The target is a CDC27 family protein from Campylobacter fetus.

Target sequence: MIIKYAILLAEEFYKQNDYENAIKWAFTINSIDENEVKGWVIFAKAKYKIGKKEDALTVLNALQEKNISASIEELIEQIKKETL

Starting binder: MKELLEAIFKVAAVKGSPGARKKATKKAKENGFTPKTIRILVKIVVKDQVKNKKETEEYLKAVEKVVKDKNLSEDEKLDKLMDILFEVLAKNAQ

Backbone model:
Amino acid sequence: MIIKYAILLAEEFYKQNDYENAIKWAFTINSIDENEVKGWVIFAKAKYKIGKKEDALTVLNALQEKNISASIEELIEQIKKETL
Amino acid sequence: MKELLEAIFKVAAVKGSPGARKKATKKAKENGFTPKTIRILVKIVVKDQVKNKKETEEYLKAVEKVVKDKNLSEDEKLDKLMDILFEVLAKNAQ
Repeated sequence: MIIKYAILLAEEFYKQNDYENAIKWAFTINSIDENEVKGWVIFAKAKYKIGKKEDALTVLNALQEKNISASIEELIEQIKKETL
Repeated sequence: MKELLEAIFKVAAVKGSPGARKKATKKAKENGFTPKTIRILVKIVVKDQVKNKKETEEYLKAVEKVVKDKNLSEDEKLDKLMDILFEVLAKNAQ
């Protein structure tokens, strides 16, 4: 139940360009369930937006090793090309 | 923050006393929950749990009225937003 609200909070903060709060709430998602991919994806996207491109790629590459997904691969390419 | 979300929802689930709600609100303030964060949380919870569209609009208007009230301090805004959150959760807890 509460993980749903942590995800929605992180997503809304990201949508509002409040990347610091998006990161904080993304961390909260994974403190509830470390395997919740949405938490790590929001974290990586927000890190990229605040100029931490390498931190974002580190997280996404680690996710790709464990759970291959077309959306994660596309996100990695967007960050590498700086088109996100 | 996980613990704080859990505490807030536990207080609402048992229709916690005014004292329990006040304690949870104090913890929110101490953990950096701003009126901005609570505003977003209340709106998310209202949209998720309140099925009646008219009630949803009334809750959302109540939230915006608190946020825009120039006579309220940030601390008072947080208190009032938490009150709305607890009301929605208590009424819709199942």

All structures and binding changes described here are computational predictions, not lab measurements.

## Variant 1: positions 6 and 40

When E6→D + I40→A is modeled, the complex is less stable than with the starting binder, which remains the reference (the best design so far). Binder I40 lies against target L9, E12 and F13, whereas alanine reaches only F13. The shorter D6 hardly reaches target I2, and binder T37 loses target F13. Thinner packing probably explains the drop.

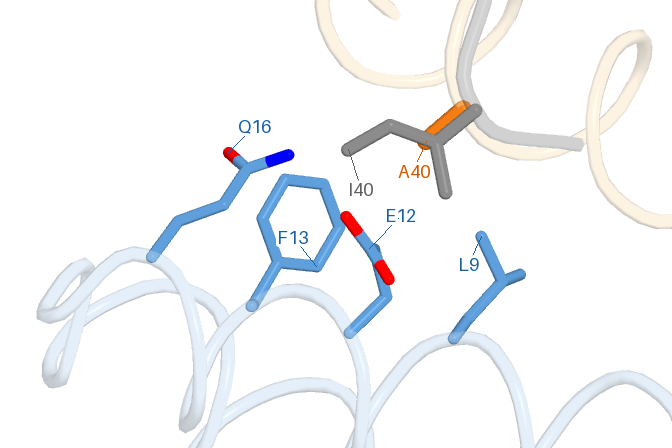
I40→A beside target L9, E12, F13 and Q16, with the old side chain gray, the new one orange and target residues blue. Only one of the repeated predictions is pictured each time, with dashes for its possible hydrogen bonds; the text follows the consensus of the predictions, so the two can differ.

## Variant 2: positions 5 and 36

The L5→Q + K36→H variant's affinity is estimated to be far lower than the reference's. Binder L5 normally nestles against target I2 and W25, while K36 rests on target F13 and forms a salt bridge with target D18. The variant cannot be placed reliably, but glutamine seems too polar for the first site, and mostly neutral histidine a poor substitute at the second.

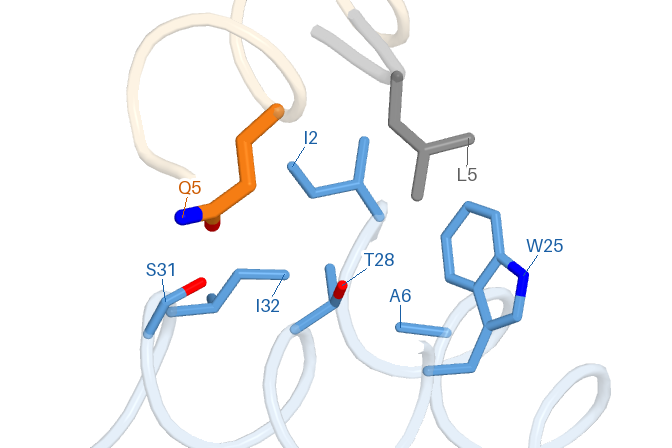
L5→Q, with the variant laid onto the reference's pose, among target I2, A6, W25, T28, S31 and I32.

## Variant 3: positions 2 and 41

Variant K2→G + L41→W is predicted to be strongly affinity-lowering. In the reference, binder K2 contacts target I32 and L41 contacts target L9; the variant has no dependable bound arrangement. Glycine removes a side chain and may loosen helix 1, while tryptophan may overcrowd leucine's space.

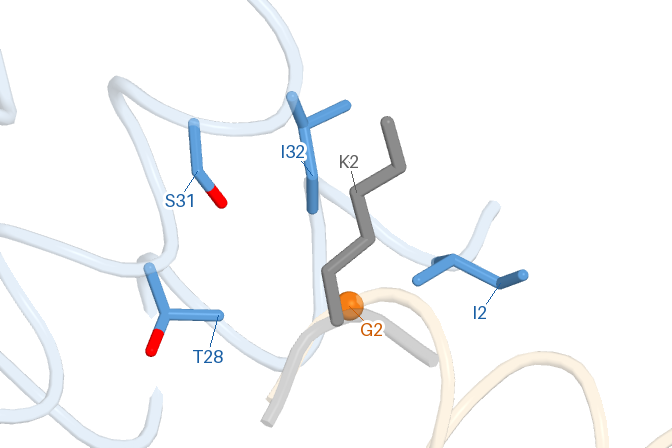
K2→G near target I2, T28, S31 and I32.

## Variant 4: positions 33 and 49

Following F33→L + Q49→L, predicted affinity increases over the reference. Binder loop residue 33 goes from resting on target W25 to grazing it, and residue 49 trades a hydrogen bond to target Y5 for a faint touch. Binder D48 gains packing against target K4, but the contacts do not really explain the improvement. Both edits enter the reference.

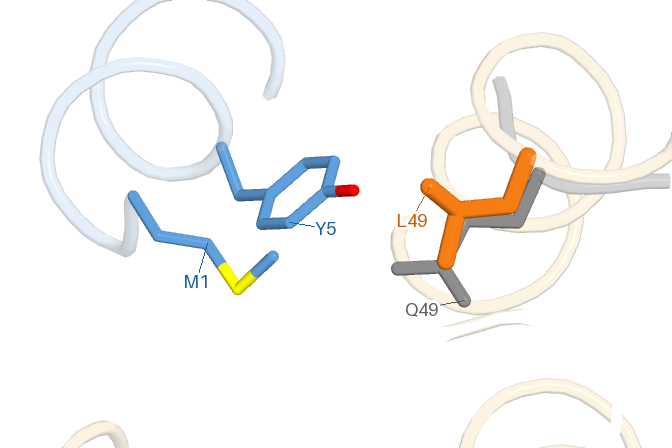
Q49→L beside target M1 and Y5.

## Variant 5: positions 41 and 48

When L41→K + D48→E is modeled, the complex is greatly destabilized. In the reference, binder L41 meets target Y5 and L9, and D48 makes a salt bridge to target K4 and a hydrogen bond to target Y5. The new contacts are too uncertain to read. Lysine may be burying a charge, and glutamate's extra length may misalign the polar bonds.

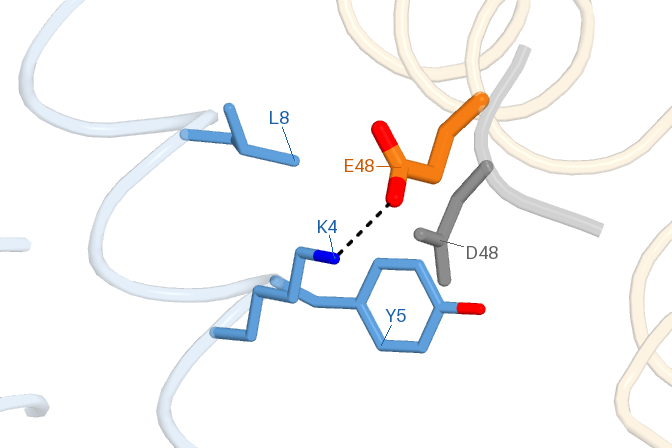
D48→E with target K4, Y5 and L8.

## Variant 6: positions 33 and 36

The affinity of L33→F + K36→V is estimated to be far below the reference's. Restoring phenylalanine recovers packing on target W25, but V36 only brushes target F13 and cannot pair with target D18. Since the starting binder accommodates F33, losing lysine is the likelier cause.

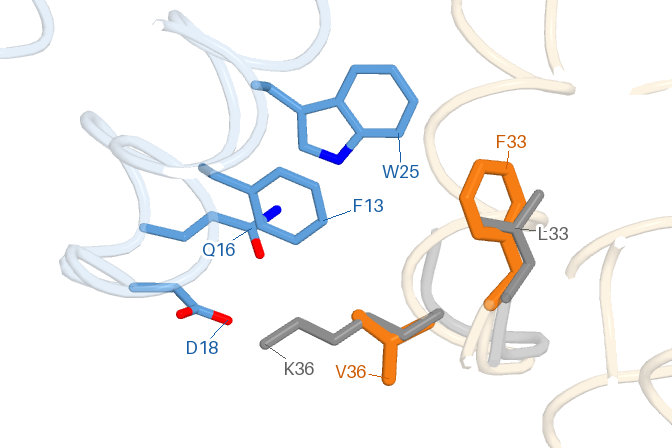
K36→V and L33→F with target F13, Q16, D18 and W25.

## Variant 7: positions 7 and 92

Variant A7→L + N92→F is predicted to be affinity-enhancing. Neither binder position, in helices 1 and 5 respectively, consistently touches the target before or after. Any benefit is presumably indirect, perhaps through the binder's own fold. Both edits carry forward into the reference.

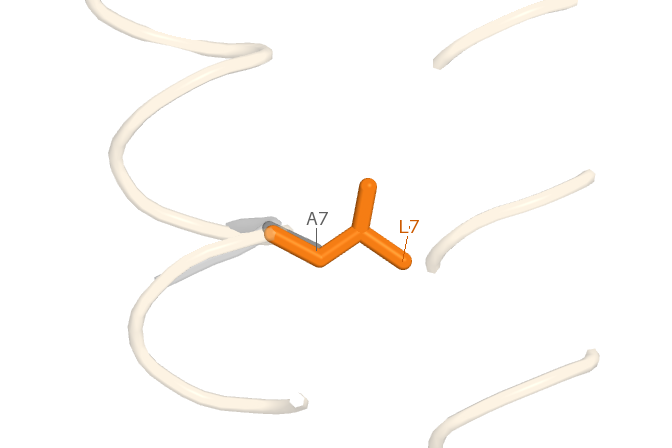
A7→L, with no target residue close enough to draw.

## Variant 8: positions 41 and 49

Following L41→V + L49→M, computed affinity decreases sharply from the reference. Binder V41 still meets target L9, and M49 skims target Y5 just as leucine does, so the contacts leave the loss unexplained. One possibility is that the shorter, beta-branched valine fits helix 3 less well.

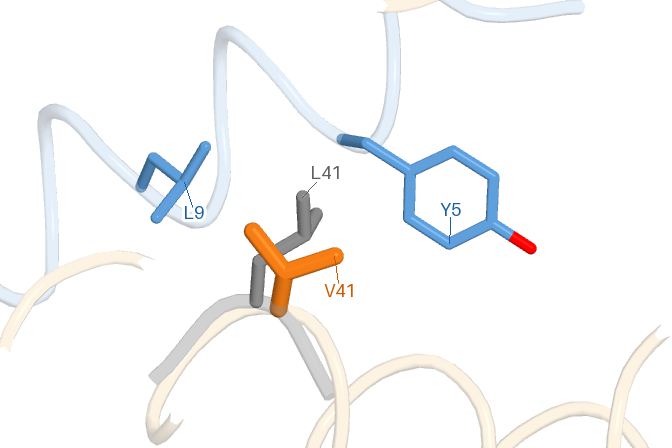
L41→V next to target Y5 and L9.

## Variant 9: positions 33 and 36

When L33→M + K36→W is modeled, the complex is much less stable. Binder L33 sits against target W25 in the current reference, and so does methionine. W36 contacts target F13 and Q16, but replaces the salt bridge to target D18 with a hydrogen bond. Binder T37 also loses target W25, and I40 loses target L9, suggesting that the bulky ring disturbs the seating of helix 3.

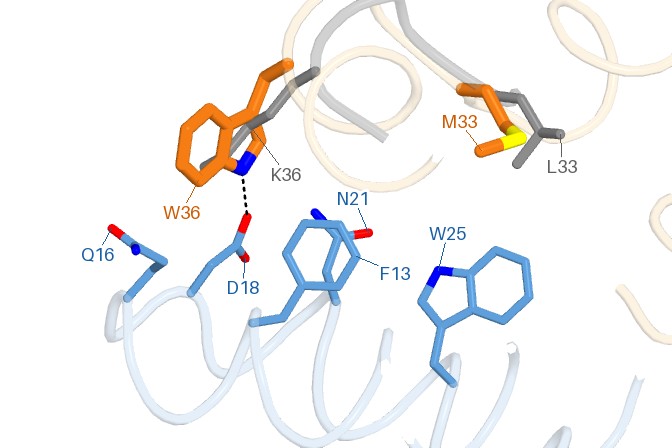
K36→W and L33→M among target F13, Q16, D18, N21 and W25.

## Variant 10: positions 5 and 36

The L5→P + K36→I variant's estimated affinity is much lower than the reference's. No trustworthy pose emerges. Proline probably distorts helix 1 where binder L5 meets target I2 and W25, and isoleucine has no charge to offer target D18.

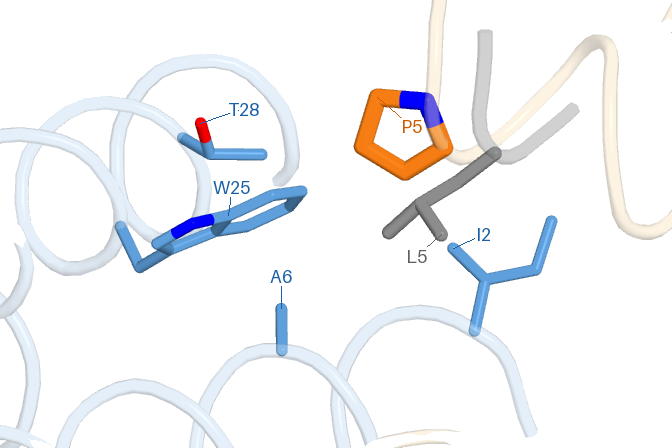
L5→P near target I2, A6, W25 and T28.

## Variant 11: positions 1 and 45

Variant M1→D + V45→I is predicted to be affinity-lowering. The binder's N-terminal methionine stretches across target K24, W25 and T28, while aspartate keeps only W25. Residue 45 contacts target Y5 either way, so the likelier problem is replacing a long, nonpolar side chain with a short, charged one.

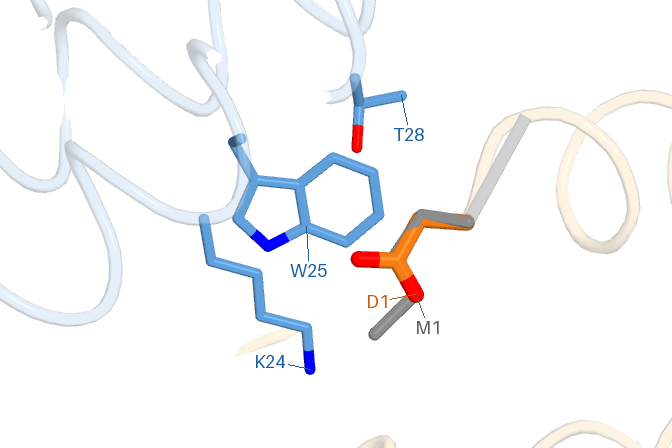
M1→D beside target K24, W25 and T28.

## Variant 12: positions 36 and 37

Following K36→R + T37→I, predicted affinity decreases relative to the reference. Arginine keeps the contact with target F13 and the salt bridge to target D18, and adds a hydrogen bond to target Q16. Binder residue 37 keeps target F13 but loses target W25. That loss may outweigh the new bond, or arginine may simply fit less well.

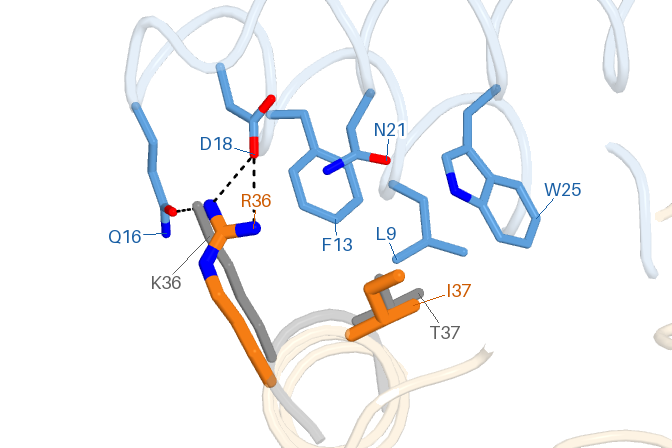
K36→R and T37→I with target L9, F13, Q16, D18, N21 and W25.

## Variant 13: positions 9 and 36

When F9→V + K36→H is modeled, the complex is destabilized. Binder F9 spans target I2 and Y5, but the smaller valine reaches only I2. H36 hydrogen-bonds to target Q16 while giving up target F13 and D18. Again, a bond to Q16 apparently cannot cover the accompanying losses.

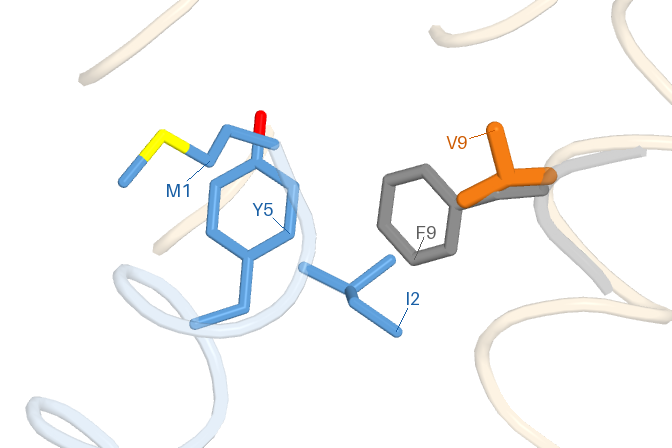
F9→V near target M1, I2 and Y5.

## Variant 14: positions 45 and 92

The V45→I + F92→N variant's affinity is estimated to be close to that of the reference, which stays unchanged. Binder I45 retains valine's contact with target Y5, and residue 92 still has no lasting target contact. Unless the edits cancel out, both are tolerated. That would point to M1→D for the loss in variant 11 and A7→L for the gain in variant 7, though neither is tested alone.

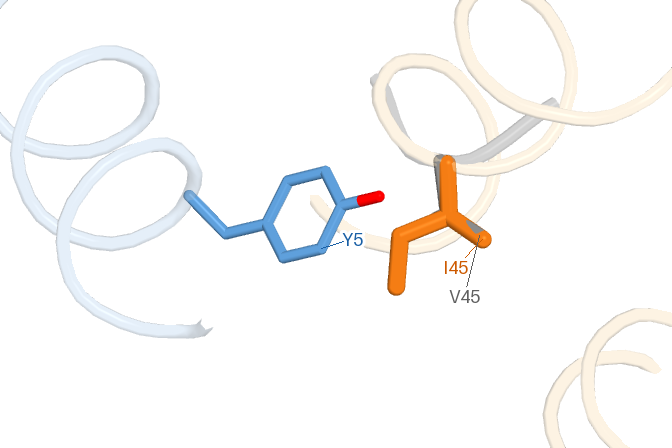
V45→I beside target Y5.

## Variant 15: positions 5 and 36

Variant L5→V + K36→P is predicted to be severely affinity-lowering. Valine preserves the contacts with target I2 and W25, whereas P36 loses both target F13 and D18. Proline is therefore the stronger suspect, although valine could also weaken helix 1.

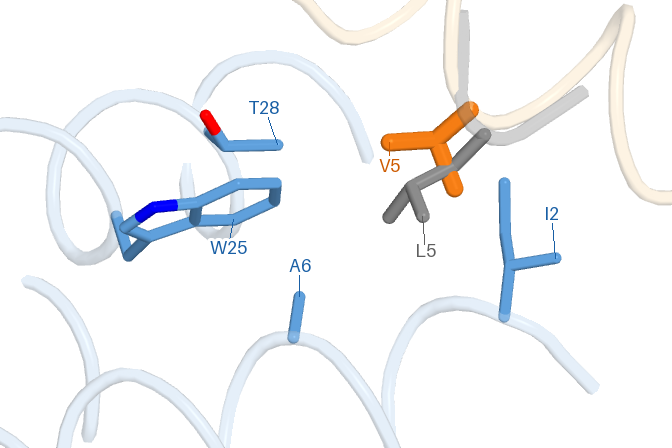
L5→V with target I2, A6, W25 and T28.

## Variant 16: positions 5 and 33

Following L5→K + L33→I, computed affinity falls far below the reference. Binder residue 5 lets go of target I2 and W25, and residue 33 also leaves W25. Binder K2, E6 and L41 lose target I32, I2 and L9, respectively. A charge in this hydrophobic patch plausibly pushes helix 1 out of position.

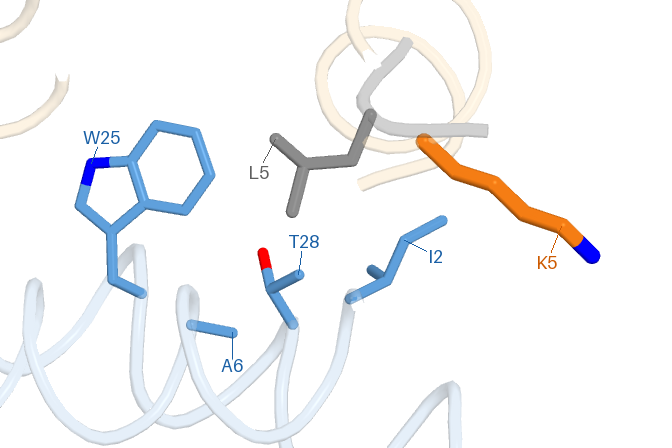
L5→K near target I2, A6, W25 and T28.

## Variant 17: positions 4 and 12

When L4→I + A12→G is modeled, the complex is stabilized, and this variant becomes the reference. Both positions are in binder helix 1, with no persistent target contact before or after. The contacts offer no explanation, and glycine usually weakens helices, so a subtle shift in the helix's seating is only a guess.

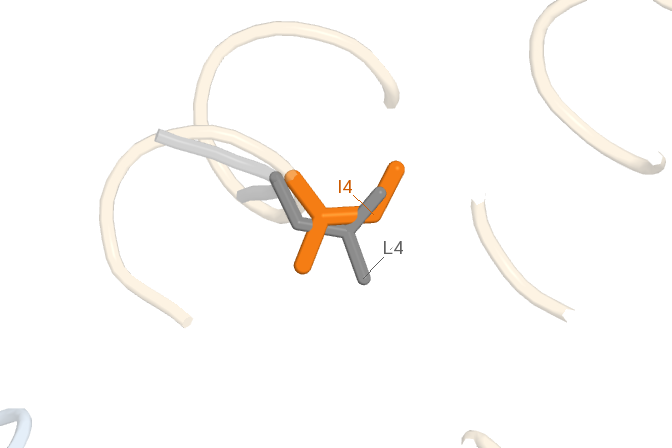
L4→I, with no target residue near enough to show.

## Variant 18: positions 41 and 48

The L41→T + D48→N variant's affinity is estimated to be lower than the reference's. The small, polar T41 scarcely reaches target L9. Neutral N48 still lies against target Y5, but loses both the hydrogen bond to it and the salt bridge to target K4. Either edit could account for the decline, and neither is kept.

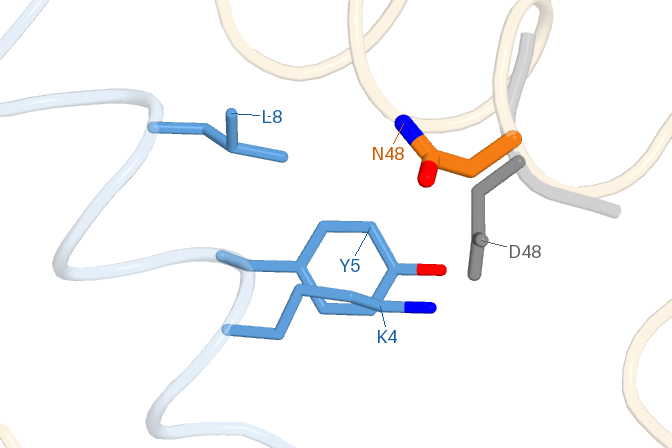
D48→N beside target K4, Y5 and L8.

## The resulting design

The best design is variant 17, predicted to bind far better than the start. It carries L4→I + A7→L + A12→G + F33→L + Q49→L + N92→F.

Final binder: MKEILELIFKVGAVKGSPGARKKATKKAKENGLTPKTIRILVKIVVKDLVKNKKETEEYLKAVEKVVKDKNLSEDEKLDKLMDILFEVLAKFAQ

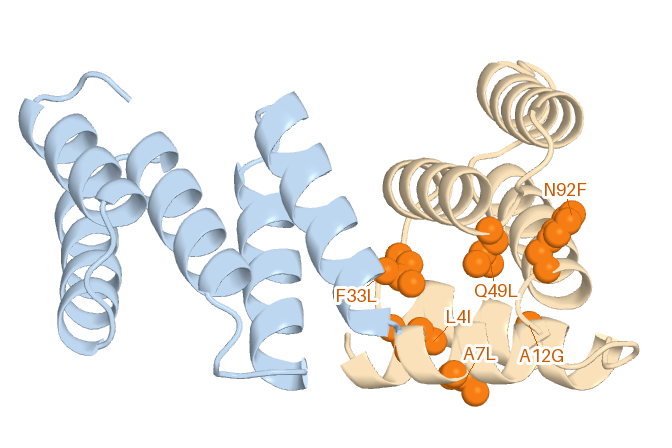
The whole final complex, with the target pale blue, the binder pale orange and side chains that differ from the start as orange spheres.

## What this target wants

The predictions favor nonpolar coverage of target I2, Y5, L8, L9, F13 and W25. On the binder's N-terminal side, that means a long M1, an aliphatic L5 and an aromatic F9, with L33 contributing from the loop. Helix 3 supplies the small T37 and aliphatic side chains at 40, 41, 44 and 45. Leucine appears preferred at 41, while 45 seems to accept valine or isoleucine.

Salt bridges flank this surface, from binder K36 to target D18 and from binder D48 to target K4, with D48 also hydrogen-bonding to target Y5. Every variant that replaces binder L5, K36, L41 or D48 is predicted to bind less well, although the paired edits prevent assigning individual blame.

The predictions therefore favor keeping those residues and avoiding charged or polar replacements in the hydrophobic patch, shortened packing side chains, oversized rings at 36 or 41, and prolines in the contact helices. The modeled gains all come from edits at the edge of the interface or away from it, with the central residues left in place.